# A nanobody against ribosomal protein uL24

The target is large ribosomal subunit protein uL24 from the Bacteroidota/Chlorobiota group: MKLKIKKNDTVVVIAGNDKGKTGRVLEVIPDKMRILVEGINIRVKATRPNPNNQQGGLVHKEMPVHYSNVMLMDADKNPSRVGIRLSNKLDSKGKAIKVRYTKSNDKEI

The starting binder is a 115-residue nanobody: EVQLVESGGGLVQTGDSLRLSCAASGSDLSSESMAWFRQAPGKQRELVARVSSSGTTYYADFAKVRFTISRDTAKQTVYLQMSSLRPEDTAVYYCAVDYNDEDYWGQGTQVTVSS

In silico complex, binder last:
Amino acid sequence: MKLKIKKNDTVVVIAGNDKGKTGRVLEVIPDKMRILVEGINIRVKATRPNPNNQQGGLVHKEMPVHYSNVMLMDADKNPSRVGIRLSNKLDSKGKAIKVRYTKSNDKEI
Amino acid sequence: EVQLVESGGGLVQTGDSLRLSCAASGSDLSSESMAWFRQAPGKQRELVARVSSSGTTYYADFAKVRFTISRDTAKQTVYLQMSSLRPEDTAVYYCAVDYNDEDYWGQGTQVTVSS
Repeated sequence: MKLKIKKNDTVVVIAGNDKGKTGRVLEVIPDKMRILVEGINIRVKATRPNPNNQQGGLVHKEMPVHYSNVMLMDADKNPSRVGIRLSNKLDSKGKAIKVRYTKSNDKEI
Repeated sequence: EVQLVESGGGLVQTGDSLRLSCAASGSDLSSESMAWFRQAPGKQRELVARVSSSGTTYYADFAKVRFTISRDTAKQTVYLQMSSLRPEDTAVYYCAVDYNDEDYWGQGTQVTVSS
């Protein structure tokens, strides 16, 4: 399966406990078909002391969600599937540069 | 796998019209944006027009008035209707699509416009 959602995209959760919530993609985990989304699928975890939390304890942390549970938000704030198309620009080798676009409104991302 | 075959090119005179066809096979491309590019001798390949799966079109400035892109999804065919052809439209015209992160191009069809 080709992964079209990237870090820093805004997505909406379409299934599960967080349905309807939106967030920015923090990380894509292609091997597991999962993403980390800011503010989504938060669990409380016990942590050991580390440089960012010298005493350890309980922290809230985003846990991965499956790609099928989210959709990208288009510029009009609607959920959309993502497409790939060839742009009017060429790279230094003369190959057409590929761009992502939202299929809901045909706008470039 | 994906194959694109252009047809409809030829030698025409200034002012003539010509309709190019691009037949796609090997995969279902109904959800993909498809495009026409052209390349004149000694020049870089340039976008002429594209059409989305929903029918939304985009044209390069030189094509905006004189060319019309369309598609027949059932036949997996994309067309380029060219009107009021000029010698500067002389080029090889290519059909192209991105599918599964691979670029597919036809072999091209030659359009030659004489004075």

The site on the target combines strand residues I84, R85, L86, K98, Y101 and D106 with loop residues including K2, K4, R81, N88, K103 and S104. It is largely basic, with some hydrophobic surface. Numbering is sequential along each chain rather than by an antibody scheme, and mutations always belong to the binder. Every structure here is predicted, and every verdict on binding is computed from those structures, not measured.

## The CDR loops at the edges of the site

The first candidate is S33A, in CDR1, where the serine rests against target R85. Note on S33A: predicted binding goes down. The model no longer places the binder reliably. Alanine lacks only the hydroxyl, so that group may matter, though the starting contacts do not show why. S33 stays.

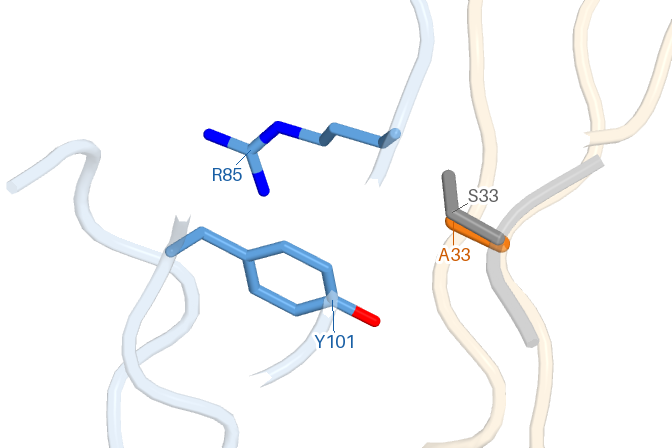
S33A near target R85 and Y101, with the old side chain in gray, the new one in orange and target residues in blue. Only one of the repeated predictions is pictured each time, with dashes for its possible hydrogen bonds; the text goes by what most predictions agree on, which may be fewer bonds.

S54K replaces a CDR2 serine that hydrogen-bonds to target D106. It seems that S54K, when placed in the running best, is favorable to predicted binding. The lysine gives up that bond for one to the backbone of target S104. Its length probably helps it reach a carbonyl that serine cannot. K54 is carried forward.

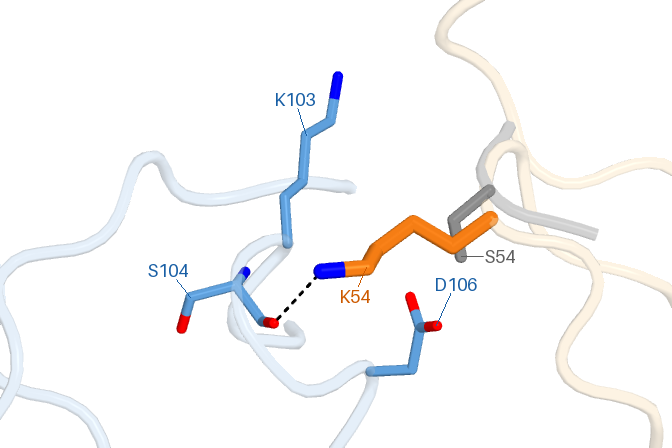
S54K with target K103, S104 and D106.

S31D and D101Q come together. CDR1 S31 makes a backbone hydrogen bond to target K103, while CDR3 D101 forms salt bridges with target K2 and K98. Against the running best, the pair is predicted to leave the nanobody a better binder. D31 keeps the backbone bond, lies against target K103 and adds salt bridges to it and to R81. Q101 loses the aspartate's salt bridges but keeps a backbone bond to target K98, hydrogen-bonds to the K2 backbone and touches K4. An acid plausibly suits the basic R81–K103 patch, but neither mutation can be credited alone. Both are kept.

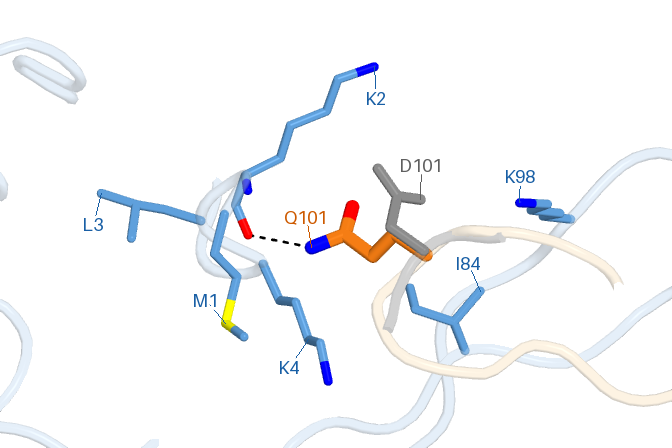
D101Q with target K2, K4, I84 and K98.

## Around the I84–L86 strand

The next candidate combines S52Y and D103L. CDR2 S52 hydrogen-bonds to target D106, and CDR3 D103 makes a salt bridge with target K98. Predicted binding strength for this variant seems far lower than for the running best. No dependable arrangement of the complex emerges. Crowding by the tyrosine, loss of the charge pair, or both could be responsible. Neither mutation is kept.

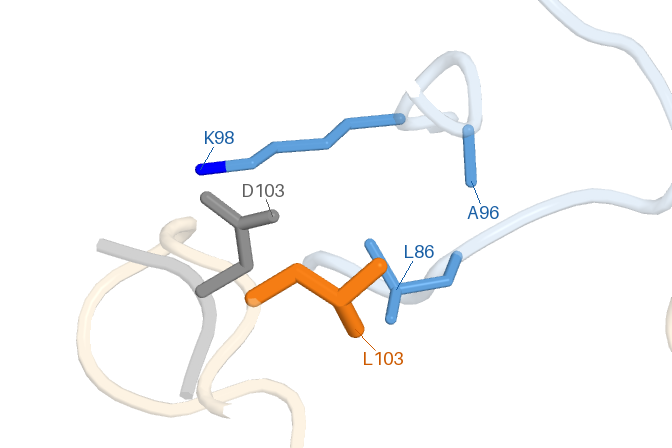
D103L, laid onto the earlier design's pose, with target L86, A96 and K98.

D31F and S33R both alter CDR1, where D31 pairs with target R81 and K103 and S33 sits against target R85. Prediction: these mutations in the binder greatly weaken binding to the target. The docking becomes uncertain. Phenylalanine removes an acid from a basic patch, and arginine brings bulk and positive charge up to target R85, so either could be at fault. Both are dropped.

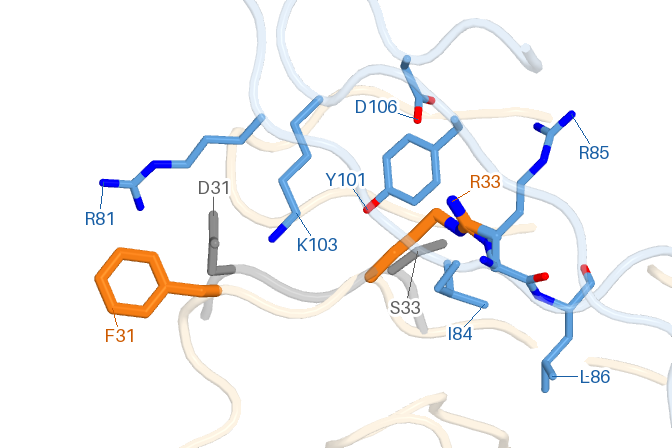
S33R and D31F with target residues including R81, R85, Y101 and K103.

R50P changes a CDR2 arginine that leans on target R85 despite their like charges. Note on R50P: modelled binding goes down. Proline still touches target R85, and binder S33 gains contact with target Y101, but binder D103 no longer lies against target K98. Proline is short and lacks a backbone NH, so it may disturb the binder's strand enough to outweigh any relief from repulsion. R50 stays.

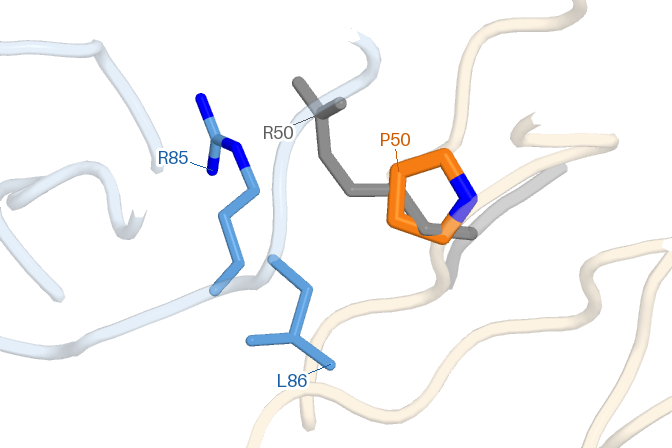
R50P with target R85 and L86.

D98V replaces a CDR3 aspartate that touches target I84 and forms a salt bridge with target K98. It seems that D98V, when placed in the running best, is favorable to predicted binding. Valine nestles against target I84, R85, L86 and K98. The likely explanation is that this spot is mainly hydrophobic, and a compact nonpolar side chain gains more there than the salt bridge provides. V98 joins the running best.

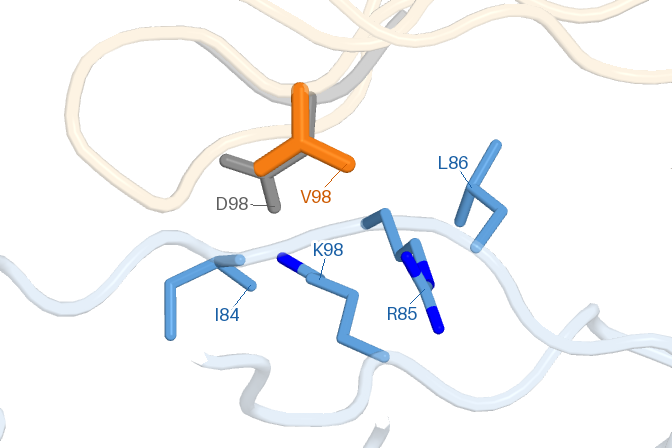
D98V with target I84, R85, L86 and K98.

## The polar rim and CDR3

D31E and K54R each preserve a charge. D31 bridges target R81 and K103, and K54 bonds to the backbone of target S104. Against the running best, the pair is predicted to leave binding essentially unchanged. E31 keeps the salt bridge to target R81 but loses the one to K103. R54 keeps the S104 bond and adds a salt bridge to target D106. The loss and gain may offset each other, or both may be minor. The running best stands.

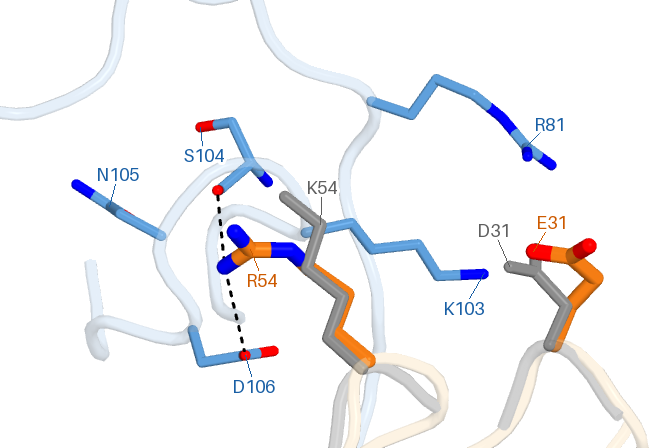
K54R and D31E with target R81, K103, S104 and D106.

K54S with V98E changes the lysine beside target S104 and the valine against target I84, R85, L86 and K98. Computed binding strength for this variant seems far lower than for the running best. S54 returns to target D106. E98 touches only target I84 and K98, without a salt bridge, and binder D31 loses its close fit against target K103. Undoing two earlier gains at once probably explains the size of the drop. Both mutations are discarded.

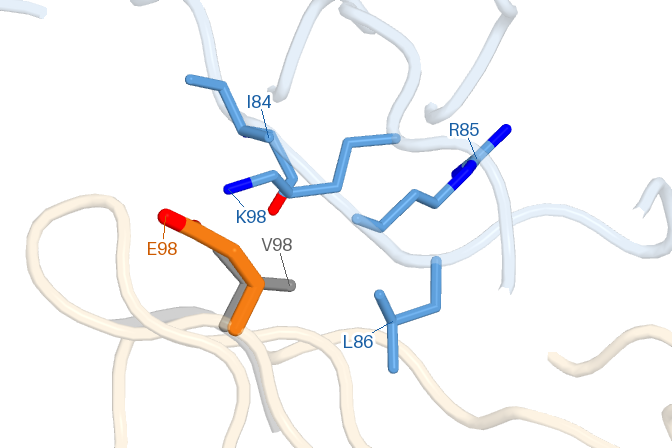
V98E with target I84, R85, L86 and K98.

D103L now appears alone. In the running best, D103 touches target L86 as well as pairing with target K98. Prediction: D103L in the binder weakens binding to the target. Leucine keeps the L86 contact but cannot form the salt bridge. Elsewhere, binder S52 and K54 lose their hydrogen bonds, while binder R50 finds target N88 and D106 and binder Q44 meets target G94. The charge pair may help hold the whole binder in position, so a hydrophobic neighbor is not enough to favor leucine. D103 stays.

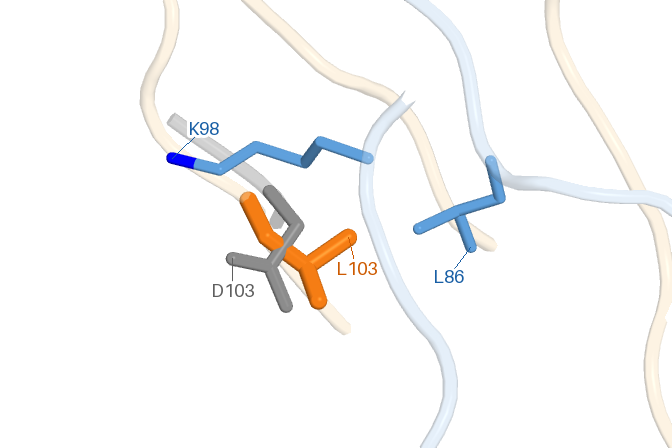
D103L with target L86 and K98.

D31P and T56S alter the aspartate facing target R81 and K103 and a CDR2 threonine that touches and hydrogen-bonds to target D106. Note on this pair: predicted binding goes down sharply. P31 makes no consistent contact with the target, while S56 keeps the D106 bond. Binder S52 and K54 lose their hydrogen bonds and V98 leaves target K98, although new contacts form at target I84 and A96. Losing the CDR1 anchor is a plausible cause, but the two effects are not separated. Neither is kept.

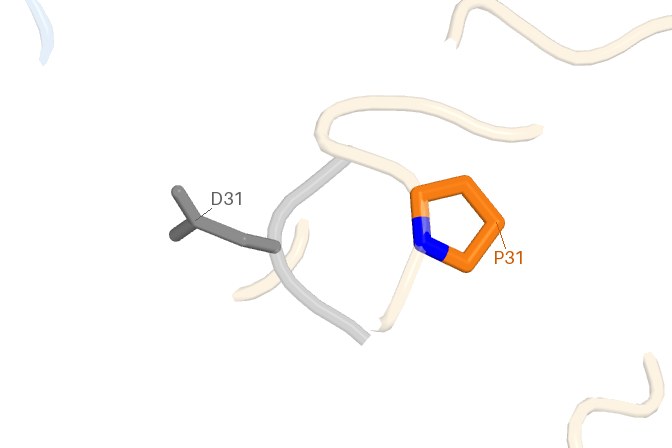
D31P, with the old binder laid onto the new pose and no target residue close enough to draw.

T56Y comes with Q101E. T56 bonds to target D106, and Q101 contacts target K2, K4 and K98. It seems that the pair, when placed in the running best, is inconsequential for predicted binding. Y56 lies along target N105 and D106 and bonds to the S104 backbone, while binder S52 and K54 lose their hydrogen bonds and V98 loses target K98. E101 gives up target K4 and the K2 backbone bond and gains no salt bridge. The tyrosine's contacts may compensate for these losses. The running best stands.

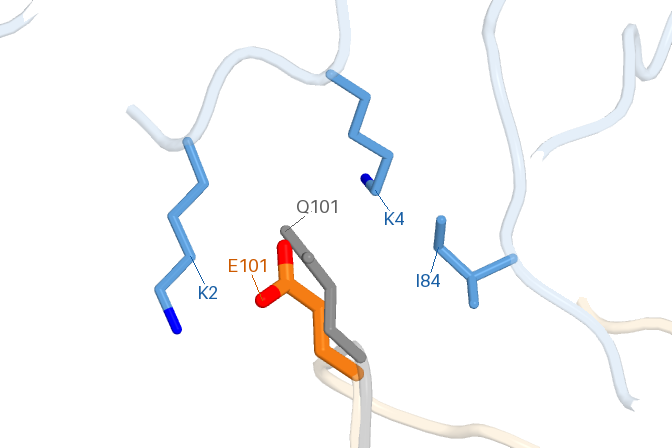
Q101E with target K2, K4 and I84.

## The faces opposite K98 and R85

E102P changes a CDR3 glutamate that only grazes target K98. Against the running best, E102P is predicted to leave the nanobody a much poorer binder. The model cannot settle on a bound position. So slight a contact does not explain this, but proline may distort the loop that presents binder V98, Q101 and D103. E102 stays.

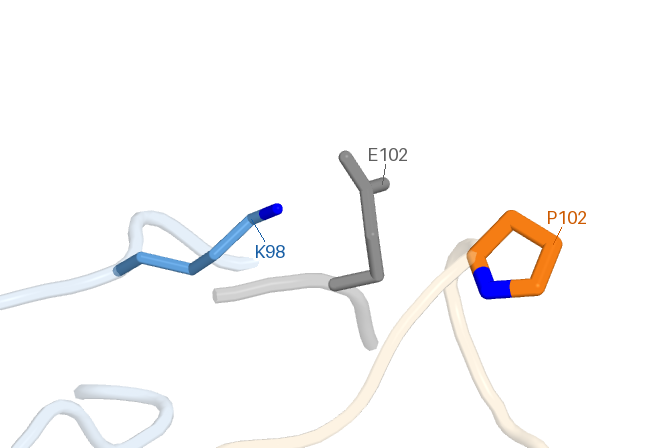
E102P, laid onto the earlier design's pose, with target K98.

V98D and D103E change the valine on the target's I84–L86 strand and the aspartate paired with target K98. Predicted binding strength for this variant seems lower than for the running best. D98 regains its salt bridge to target K98 but loses R85 and L86. E103 touches target L86 and K98 without a salt bridge. The charge pair has in effect moved at the cost of hydrophobic contact, which probably accounts for the decline. Neither is kept.

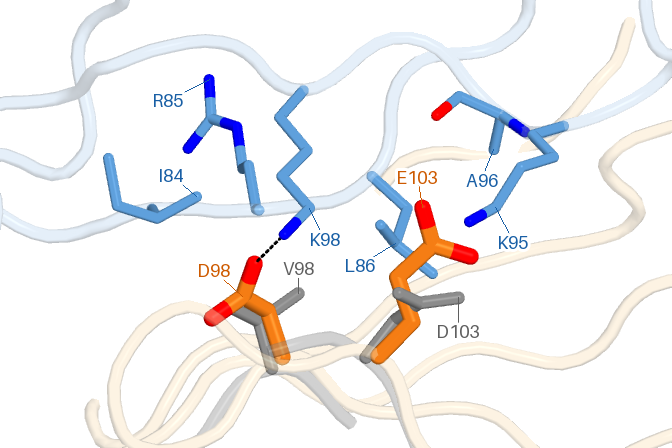
V98D and D103E with target residues including I84, R85, L86 and K98.

R50K and V98L are conservative changes to the arginine beside target R85 and the valine against target I84, R85, L86 and K98. Prediction: these mutations in the binder greatly weaken binding to the target. No trustworthy pose results. Leucine may be too large for the space valine fills, but the lysine could also contribute. Both are dropped.

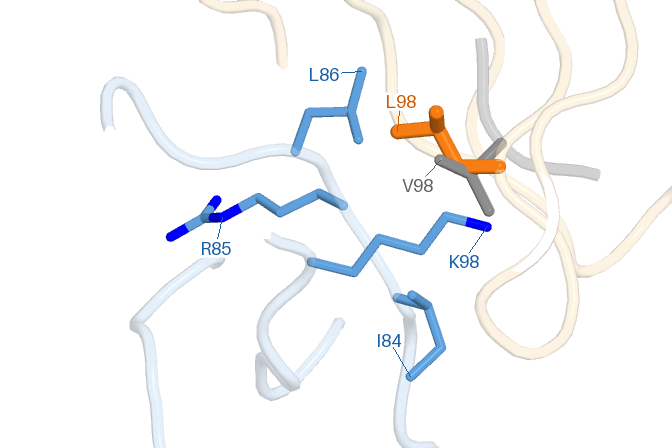
V98L with target I84, R85, L86 and K98.

R50M removes the positive charge from the side chain lying against target R85. Note on R50M: predicted binding stays about where it is. Methionine keeps the contact with R85. Taken with the proline result, this suggests that a long side chain serves here and that the like charges cost little. R50 is retained.

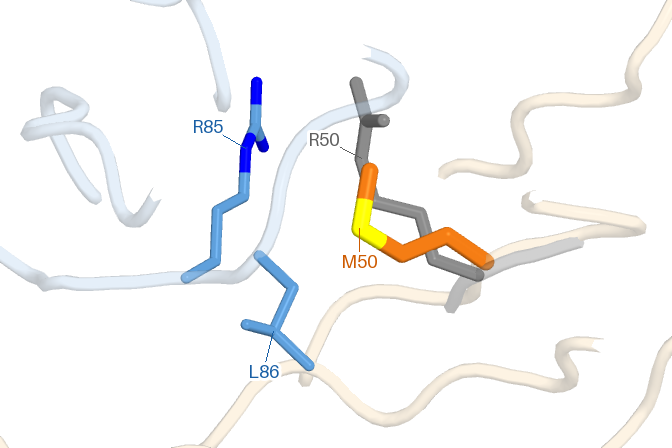
R50M with target R85 and L86.

S33T adds a methyl group to the serine resting on target R85. It seems that S33T, when placed in the running best, is inconsequential for predicted binding. Threonine keeps that contact and adds a hydrogen bond to target Y101, with no clear benefit. Together with the alanine result, this points to a small hydroxyl-bearing residue here. S33 is retained.

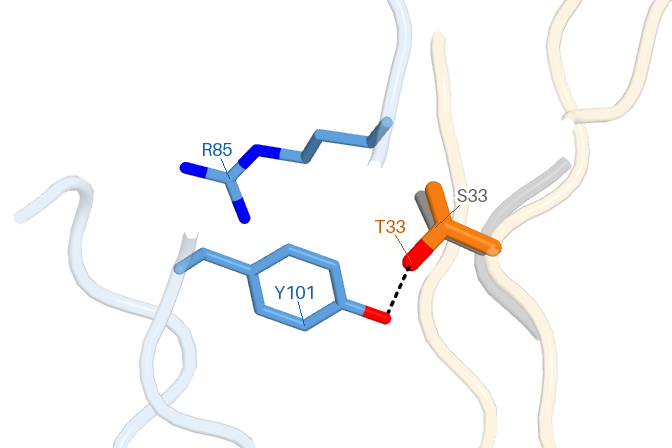
S33T with target R85 and Y101.

## The whole interface

The overall best design carries S31D, S54K, D98V and D101Q, and is predicted to bind far better than the start, with a confidently modelled interface: EVQLVESGGGLVQTGDSLRLSCAASGSDLSDESMAWFRQAPGKQRELVARVSSKGTTYYADFAKVRFTISRDTAKQTVYLQMSSLRPEDTAVYYCAVVYNQEDYWGQGTQVTVSS

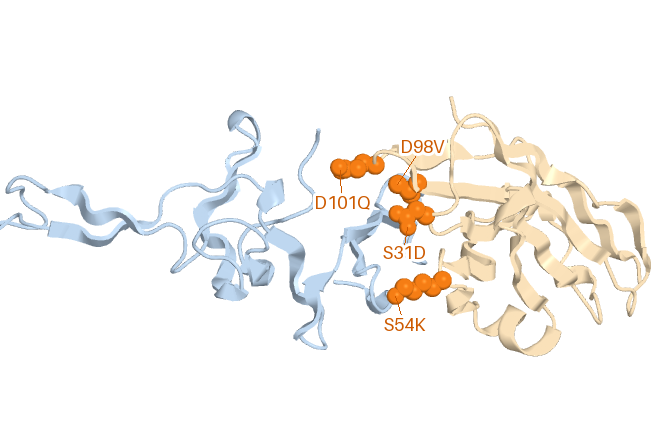
The final complex, with the target in pale blue, the binder in pale orange and the side chains changed from the start as orange spheres.

At the center, the predictions favor a compact hydrophobic residue, valine, at binder position 98 against target I84, R85, L86 and K98. Binder framework residues F37 and W105 also cover target L86. Beside them, aspartate at binder position 103 supplies the salt bridge to target K98, and neutral glutamine serves at position 101, near target K2 and K4.

On the rim, they favor an acid at binder position 31 facing target R81 and K103, although it is only tested alongside other mutations. Neighboring binder E32 also pairs with target K103. Binder position 54 suits a long basic side chain that reaches the target's S104 backbone, while binder S52 and T56 hydrogen-bond to target D106. Opposite target R85, serine or threonine fits binder position 33, and arginine or methionine fits position 50.

The predictions argue against proline at binder positions 50 and 102, alanine at 33 and leucine at 103, each tested alone. An acid at 98 fares worse than valine, despite the target's basic character. Paired mutations cast less certain doubt on bulky residues at 33, 52 and 98, on lysine at 50, and on phenylalanine or proline at 31.